The target is a DUF1642 domain-containing protein from Lactococcus lactis.

Target sequence: MTKFEEEFDNKVEIFDVIGNHNSMCCEVDQVKEVFADWQPQQALPVVPECVAEWYESHTEDLEFAIYVFCGEFYRDSSRSTRELTDFEKWFDDDENSPIETLIRMKNGYQVEKPQLYRVCLLGGRHTLTRRHPRKTLPFNYTFLWSWSDELKEMREINEKVDLFTEQEIKAIDERYWQFAVPVEDEE

Starting nanobody, numbered sequentially along the chain: EVQLVESGGGLVQPGGSLRLSCAASGVTSSNNQMGWFRQAPGKGREFVATHWIYYDLERTNYADSVKGRFTISRDNAGNSVYLQMNSLRAEDTAVYYCLFRDFAGGYYPDSDKYWGQGTQVTVSS

All structures and binding outcomes here are computational predictions, with nothing measured at the bench.

The first mutant carries Y55R and F103V in the binder, and it scores above the starting design. In CDR2, Tyr55 simply rests against target Arg75, while Arg55 keeps that contact and adds a salt bridge to target Glu72, which may outweigh having two positive charges close together. In CDR3, Val103 touches target Val68, as the phenylalanine did, and also Glu72. The pose shifts, and both mutations pass into the current lead.

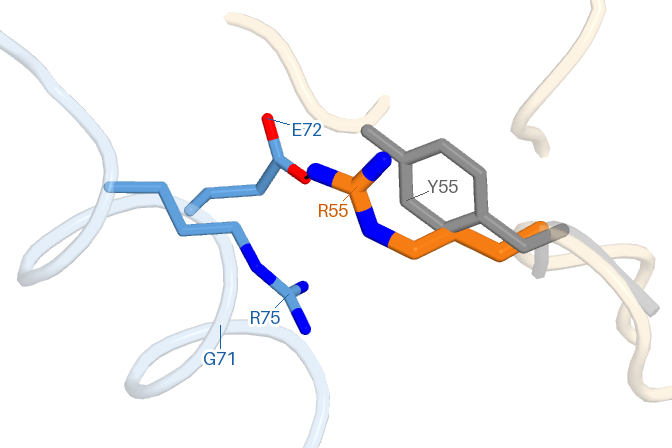
Y55R beside target Gly71, Glu72 and Arg75, with the old side chain gray, the new one orange and target residues blue. In every panel, a dashed line is a polar contact in that particular model; only those that persist from model to model count as bonds in the text.

With Y54K, V103I and P109V, predicted affinity decreases sharply. In the current lead, binder Tyr54 lies along a target helix, covering Phe64, Tyr67 and Val68 and hydrogen-bonding to Glu72. Lysine probably suits that largely hydrophobic surface poorly, but the mutant cannot be placed reliably, so its contacts are unknown.

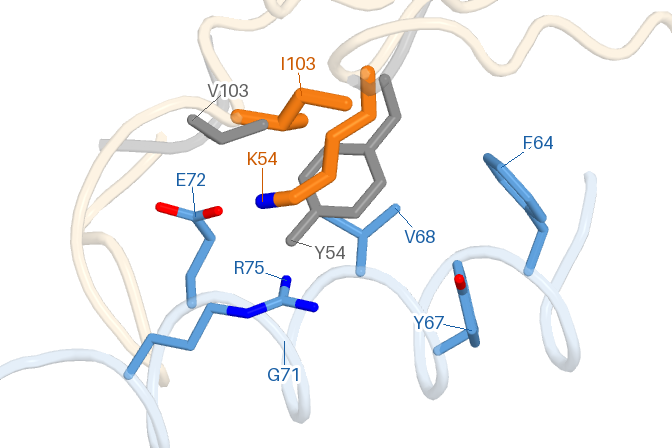
Y54K and V103I overlaid near target Phe64, Tyr67, Val68 and Glu72.

Y54L with R55Y scores far below the current lead. Again no dependable pose emerges. Leucine cannot supply the hydrogen bond to target Glu72, nor tyrosine the salt bridge. Since the starting design docks with Tyr55, I suspect the loss of the ring at 54 matters more.

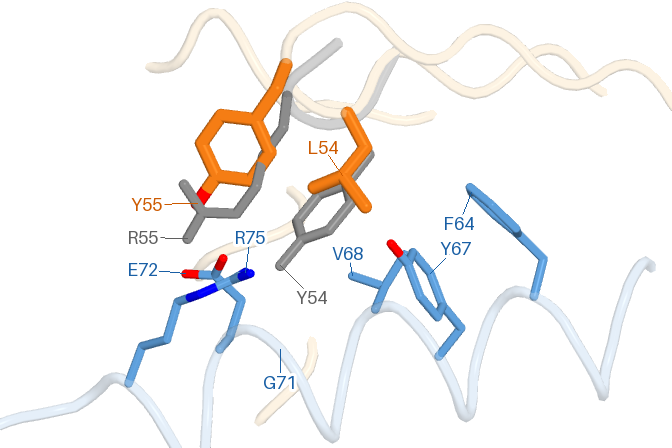
Y54L and R55Y overlaid near target Tyr67, Val68, Glu72 and Arg75.

Together, E58Q, G106Y and P109G are expected to enhance affinity. Binder Gly106 has no stable partner, whereas Tyr106 packs against target His58, Phe64, Ala65 and Val68 and makes a backbone hydrogen bond to His58. Gly109 gives up the proline's contact with target Trp54, and binder position 58 stays off the interface. As the pose shifts, binder Tyr107 gains a hydrogen bond to target Glu88, while those to target Glu60 and Ser57 from binder Gln33 and Arg101 disappear. Burial of the new ring is a plausible explanation, though it is not tested alone. All three mutations join the current lead.

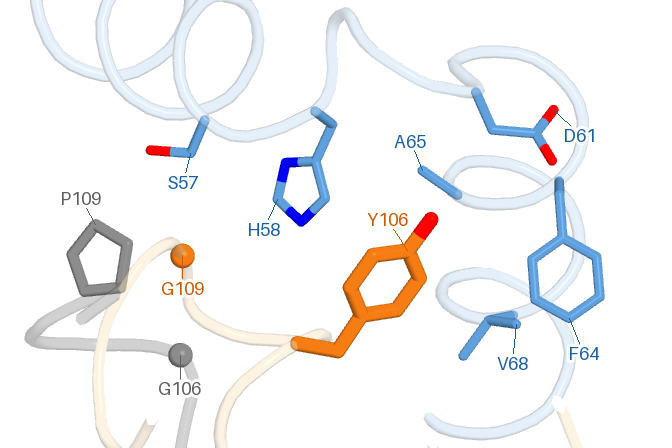
G106Y and P109G with target Ser57, His58, Phe64, Ala65 and Val68.

The combination of Y54W, Y107W and D110E is predicted to be very damaging. Binder Trp54 preserves the tyrosine's contacts, and Glu110 only grazes target Ser57. The conspicuous change is at 107, where tyrosine sits among target Phe69, Glu72, Phe73 and Glu88 but tryptophan, in a shifted pose, retains only Glu72. The indole may be too bulky there.

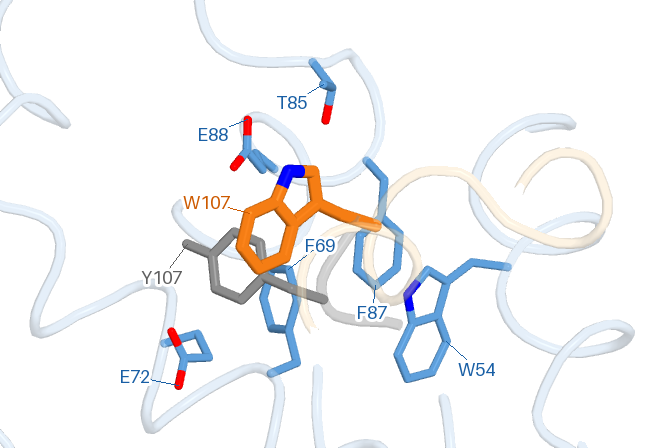
Y107W with target Trp54, Phe69, Glu72 and Glu88.

Predicted affinity decreases with Y106S and Y108T. Serine merely brushes the patch around target His58 and Val68, and threonine loses the packing of binder Tyr108 on target Thr85. Between them, Tyr107 loses its hydrogen bond to target Glu88, suggesting that the flanking rings help position it.

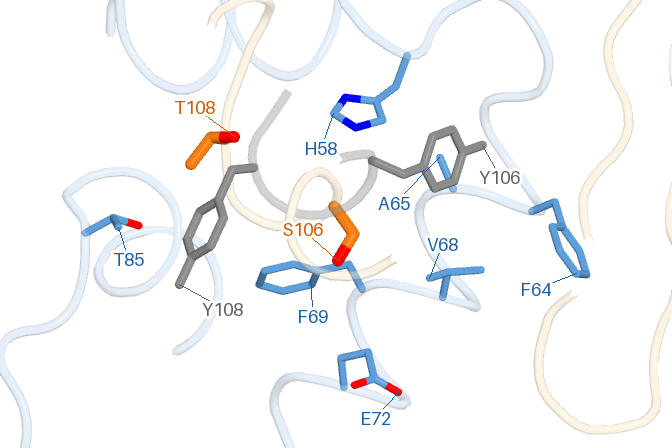
Y106S and Y108T with target His58, Val68, Phe69 and Thr85.

A mutant with R55Y, Y106G and D112T scores below the current lead. The salt bridge from 55 to target Glu72 goes, as does the ring packing at 106, and the binder shifts. Position 112 has no lasting contact either way, so the two reversions are the likelier cause.

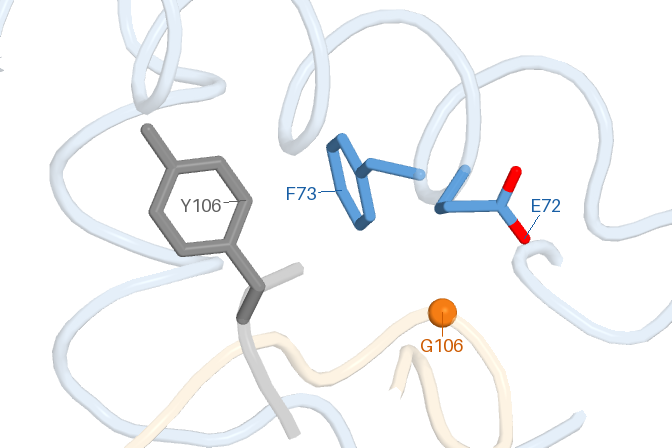
Y106G with target Glu72 and Phe73.

W52F, L57F and R59L, all in CDR2, are predicted to destabilize the complex greatly. Packing largely survives, with binder Phe52 and Leu59 on target Phe64, and binder Phe57 on target Tyr67. What disappears is the salt bridge from binder Arg59 to target Asp61. I infer that the charge matters, although the two new phenylalanines may contribute to the drop.

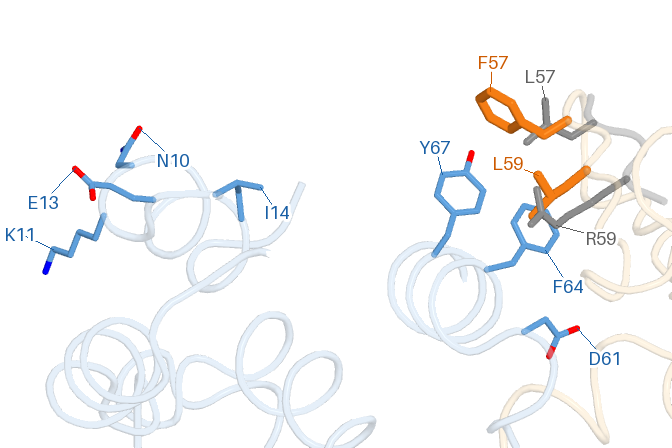
R59L and L57F with target Asp61, Phe64 and Tyr67.

Combining R59G, Y107A and D110F is expected to reduce affinity substantially. Gly59 loses both the salt bridge to target Asp61 and the packing on Phe64. Binder Ala107 keeps the backbone hydrogen bond to target Trp54, which needs no particular side chain, but falls short of target Glu72, Phe73 and Glu88. Binder Phe110 finds no regular partner to compensate.

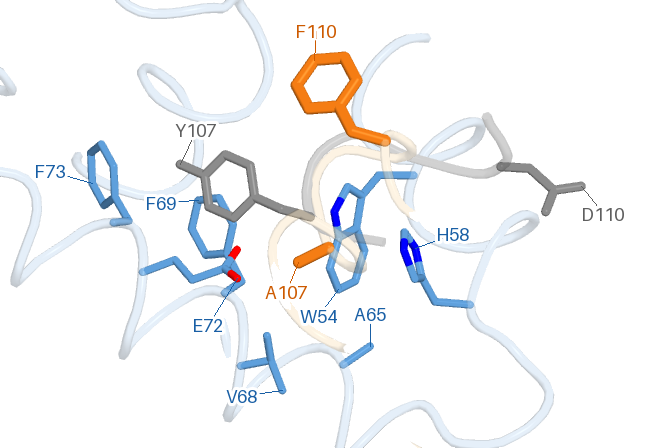
Y107A and D110F with target Trp54, Val68, Phe69 and Phe73.

The Y54W and Y106K pair scores far below the current lead. Binder Trp54 still hydrogen-bonds to target Glu72, but Lys106 makes no persistent contact, perhaps because its charge is costly to bury against target Phe64, Ala65 and Val68. The pose moves, and neighboring Tyr107 loses much of its hold.

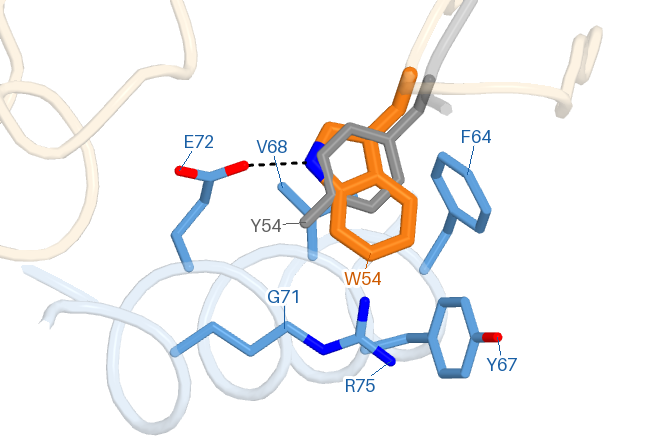
Y54W with target Tyr67, Val68, Gly71 and Glu72.

For Y54V with Y106L, predicted affinity decreases steeply. Binder Val54 keeps only target Val68, losing Tyr67 and the hydrogen bond to Glu72. In the altered pose, binder Leu106 leans on target Phe69 instead of the tyrosine's patch. Hydrophobicity alone does not seem to replace this pair of rings.

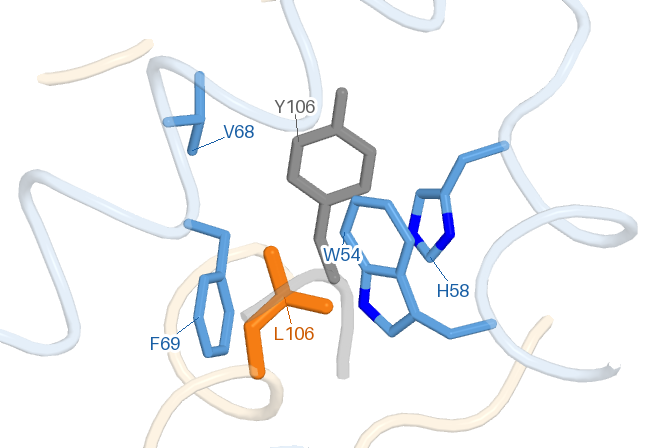
Y106L with target Trp54, His58, Val68 and Phe69.

W52F, R55F and Y106G together are predicted to be highly damaging. Binder Phe52 still meets target Phe64, and binder Phe55 lies against target Arg75 but cannot pair with Glu72. Gly106 leaves its patch vacant, and as the binder shifts, Tyr107 separates from target Phe73 and Glu88, much as in the previous glycine mutant at 106.

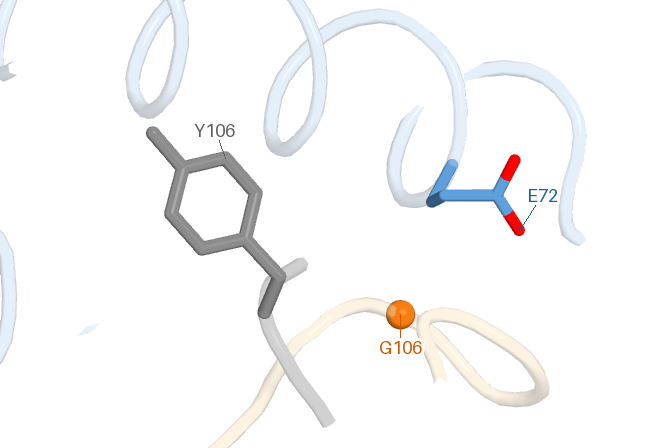
Y106G with target Glu72.

The mutant bearing V103F, Y106S and G109D scores far below the current lead. Its placement is too uncertain for contacts to explain the result. Binder Phe103 and Ser106 each appear in designs that do dock, which points tentatively to Asp109 or to the combination.

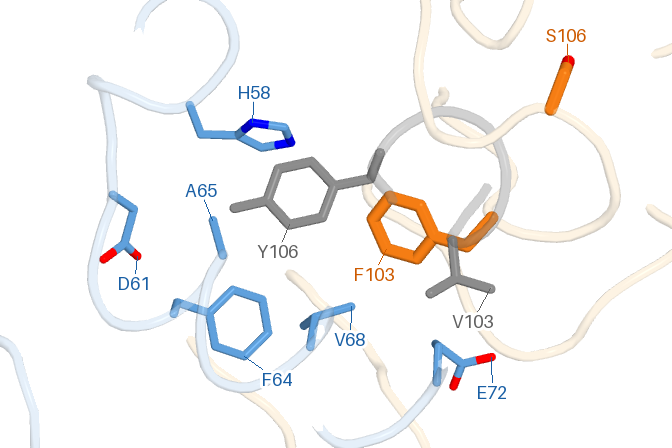
Y106S and V103F overlaid near target His58, Phe64, Val68 and Glu72.

Y54W, R59S and Y106L are expected to reduce affinity greatly. Binder Trp54 covers the helix well, but Ser59 offers target Asp61 a neutral hydrogen bond in place of a salt bridge. Binder Leu106 takes over the backbone bond to target Trp54 from Tyr107, which also loses target Glu72 and Phe73, as though CDR3 has slipped along the surface.

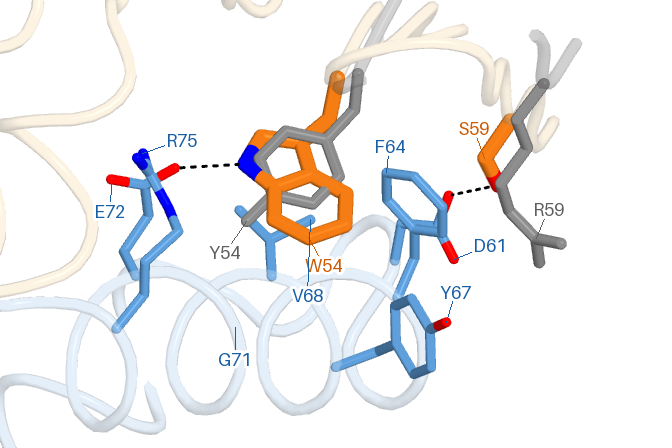
Y54W and R59S with target Asp61, Phe64, Tyr67 and Glu72.

L57W with Y106T is predicted to destabilize the complex. Binder Trp57 adds packing on target Phe64 and a hydrogen bond to Tyr67. However, binder Thr106 leaves target His58, Phe64 and Ala65, and binder Tyr107 loses its hydrogen bonds to target Trp54 and Glu88. The losses in CDR3 appear to outweigh any benefit in CDR2.

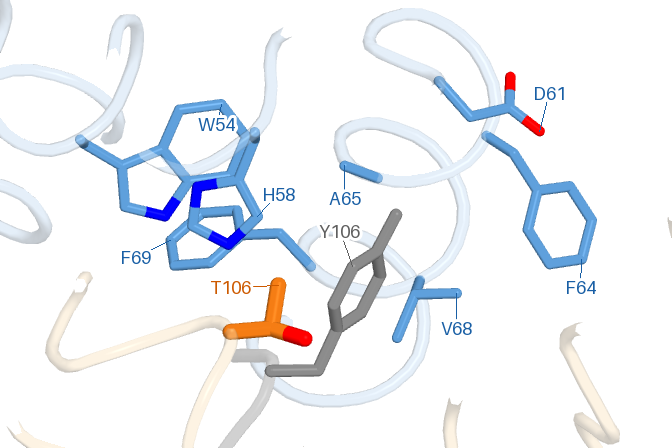
Y106T with target Trp54, His58, Val68 and Phe69.

With Y107I and D112S, predicted affinity decreases. Position 112 stays off the interface, making this a fairly clean look at 107. Isoleucine holds the backbone bond to target Trp54 and packs on Val68 and Phe69, but misses Glu72, Phe73 and Glu88. Binder Tyr108 picks up the hydrogen bond to Glu88, which may soften the loss.

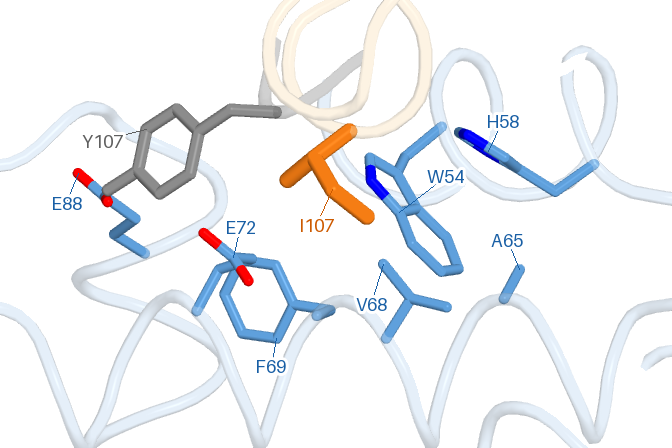
Y107I with target Trp54, Val68, Phe69 and Glu88.

Y54W, V103R and Y108L give a mutant that scores far below the current lead. Binder Trp54 keeps the old contacts and Arg103 gains a salt bridge to target Glu72, while Leu108 only skims target Thr85 and the pose shifts. These contacts do not readily explain so large a drop.

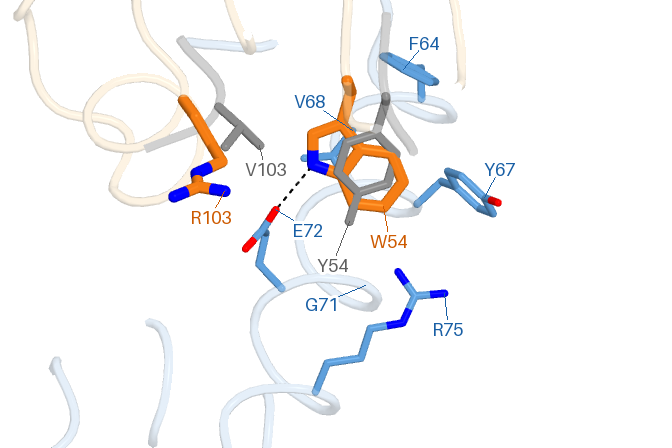
Y54W and V103R with target Tyr67, Val68, Glu72 and Arg75.

The best design overall carries Y55R, E58Q, F103V, G106Y and P109G. It scores far above the starting nanobody, and its interface is predicted with moderate confidence.

Final sequence: EVQLVESGGGLVQPGGSLRLSCAASGVTSSNNQMGWFRQAPGKGREFVATHWIYRDLQRTNYADSVKGRFTISRDNAGNSVYLQMNSLRAEDTAVYYCLFRDVAGYYYGDSDKYWGQGTQVTVSS

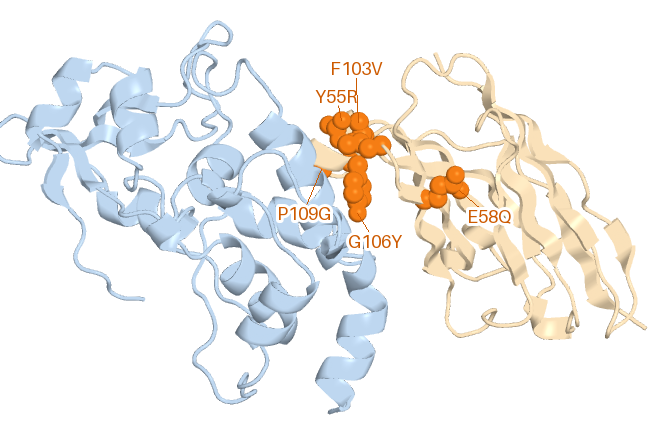
The whole final complex, with the target pale blue, the binder pale orange and the side chains that differ from the start as orange spheres.

The predictions favor a binder that covers the target's helical face, from Phe64 to Phe73, with aromatic rings and pairs with the acidic residues around it. Three binder tyrosines appear to carry the interface: Tyr54 on target Tyr67, Val68 and Glu72; Tyr106 on target His58, Phe64, Ala65 and Val68; and Tyr107 on target Phe69, Phe73 and Glu88. Arginine is favored at binder positions 55 and 59, opposite target Glu72 and Asp61 respectively. Binder Phe47, Trp52, Leu57, Val103 and Tyr108 supply the surrounding packing.

The predictions disfavor small, aliphatic or charged replacements for those tyrosines, and the loss of either arginine. Bigger rings are no sure remedy, since every mutant with tryptophan at binder position 54 or 107 scores far below the final design, even where local contacts survive. Because the mutations always come in groups, each of these preferences remains an inference, with the most repeated support for tyrosine at 54 and 106.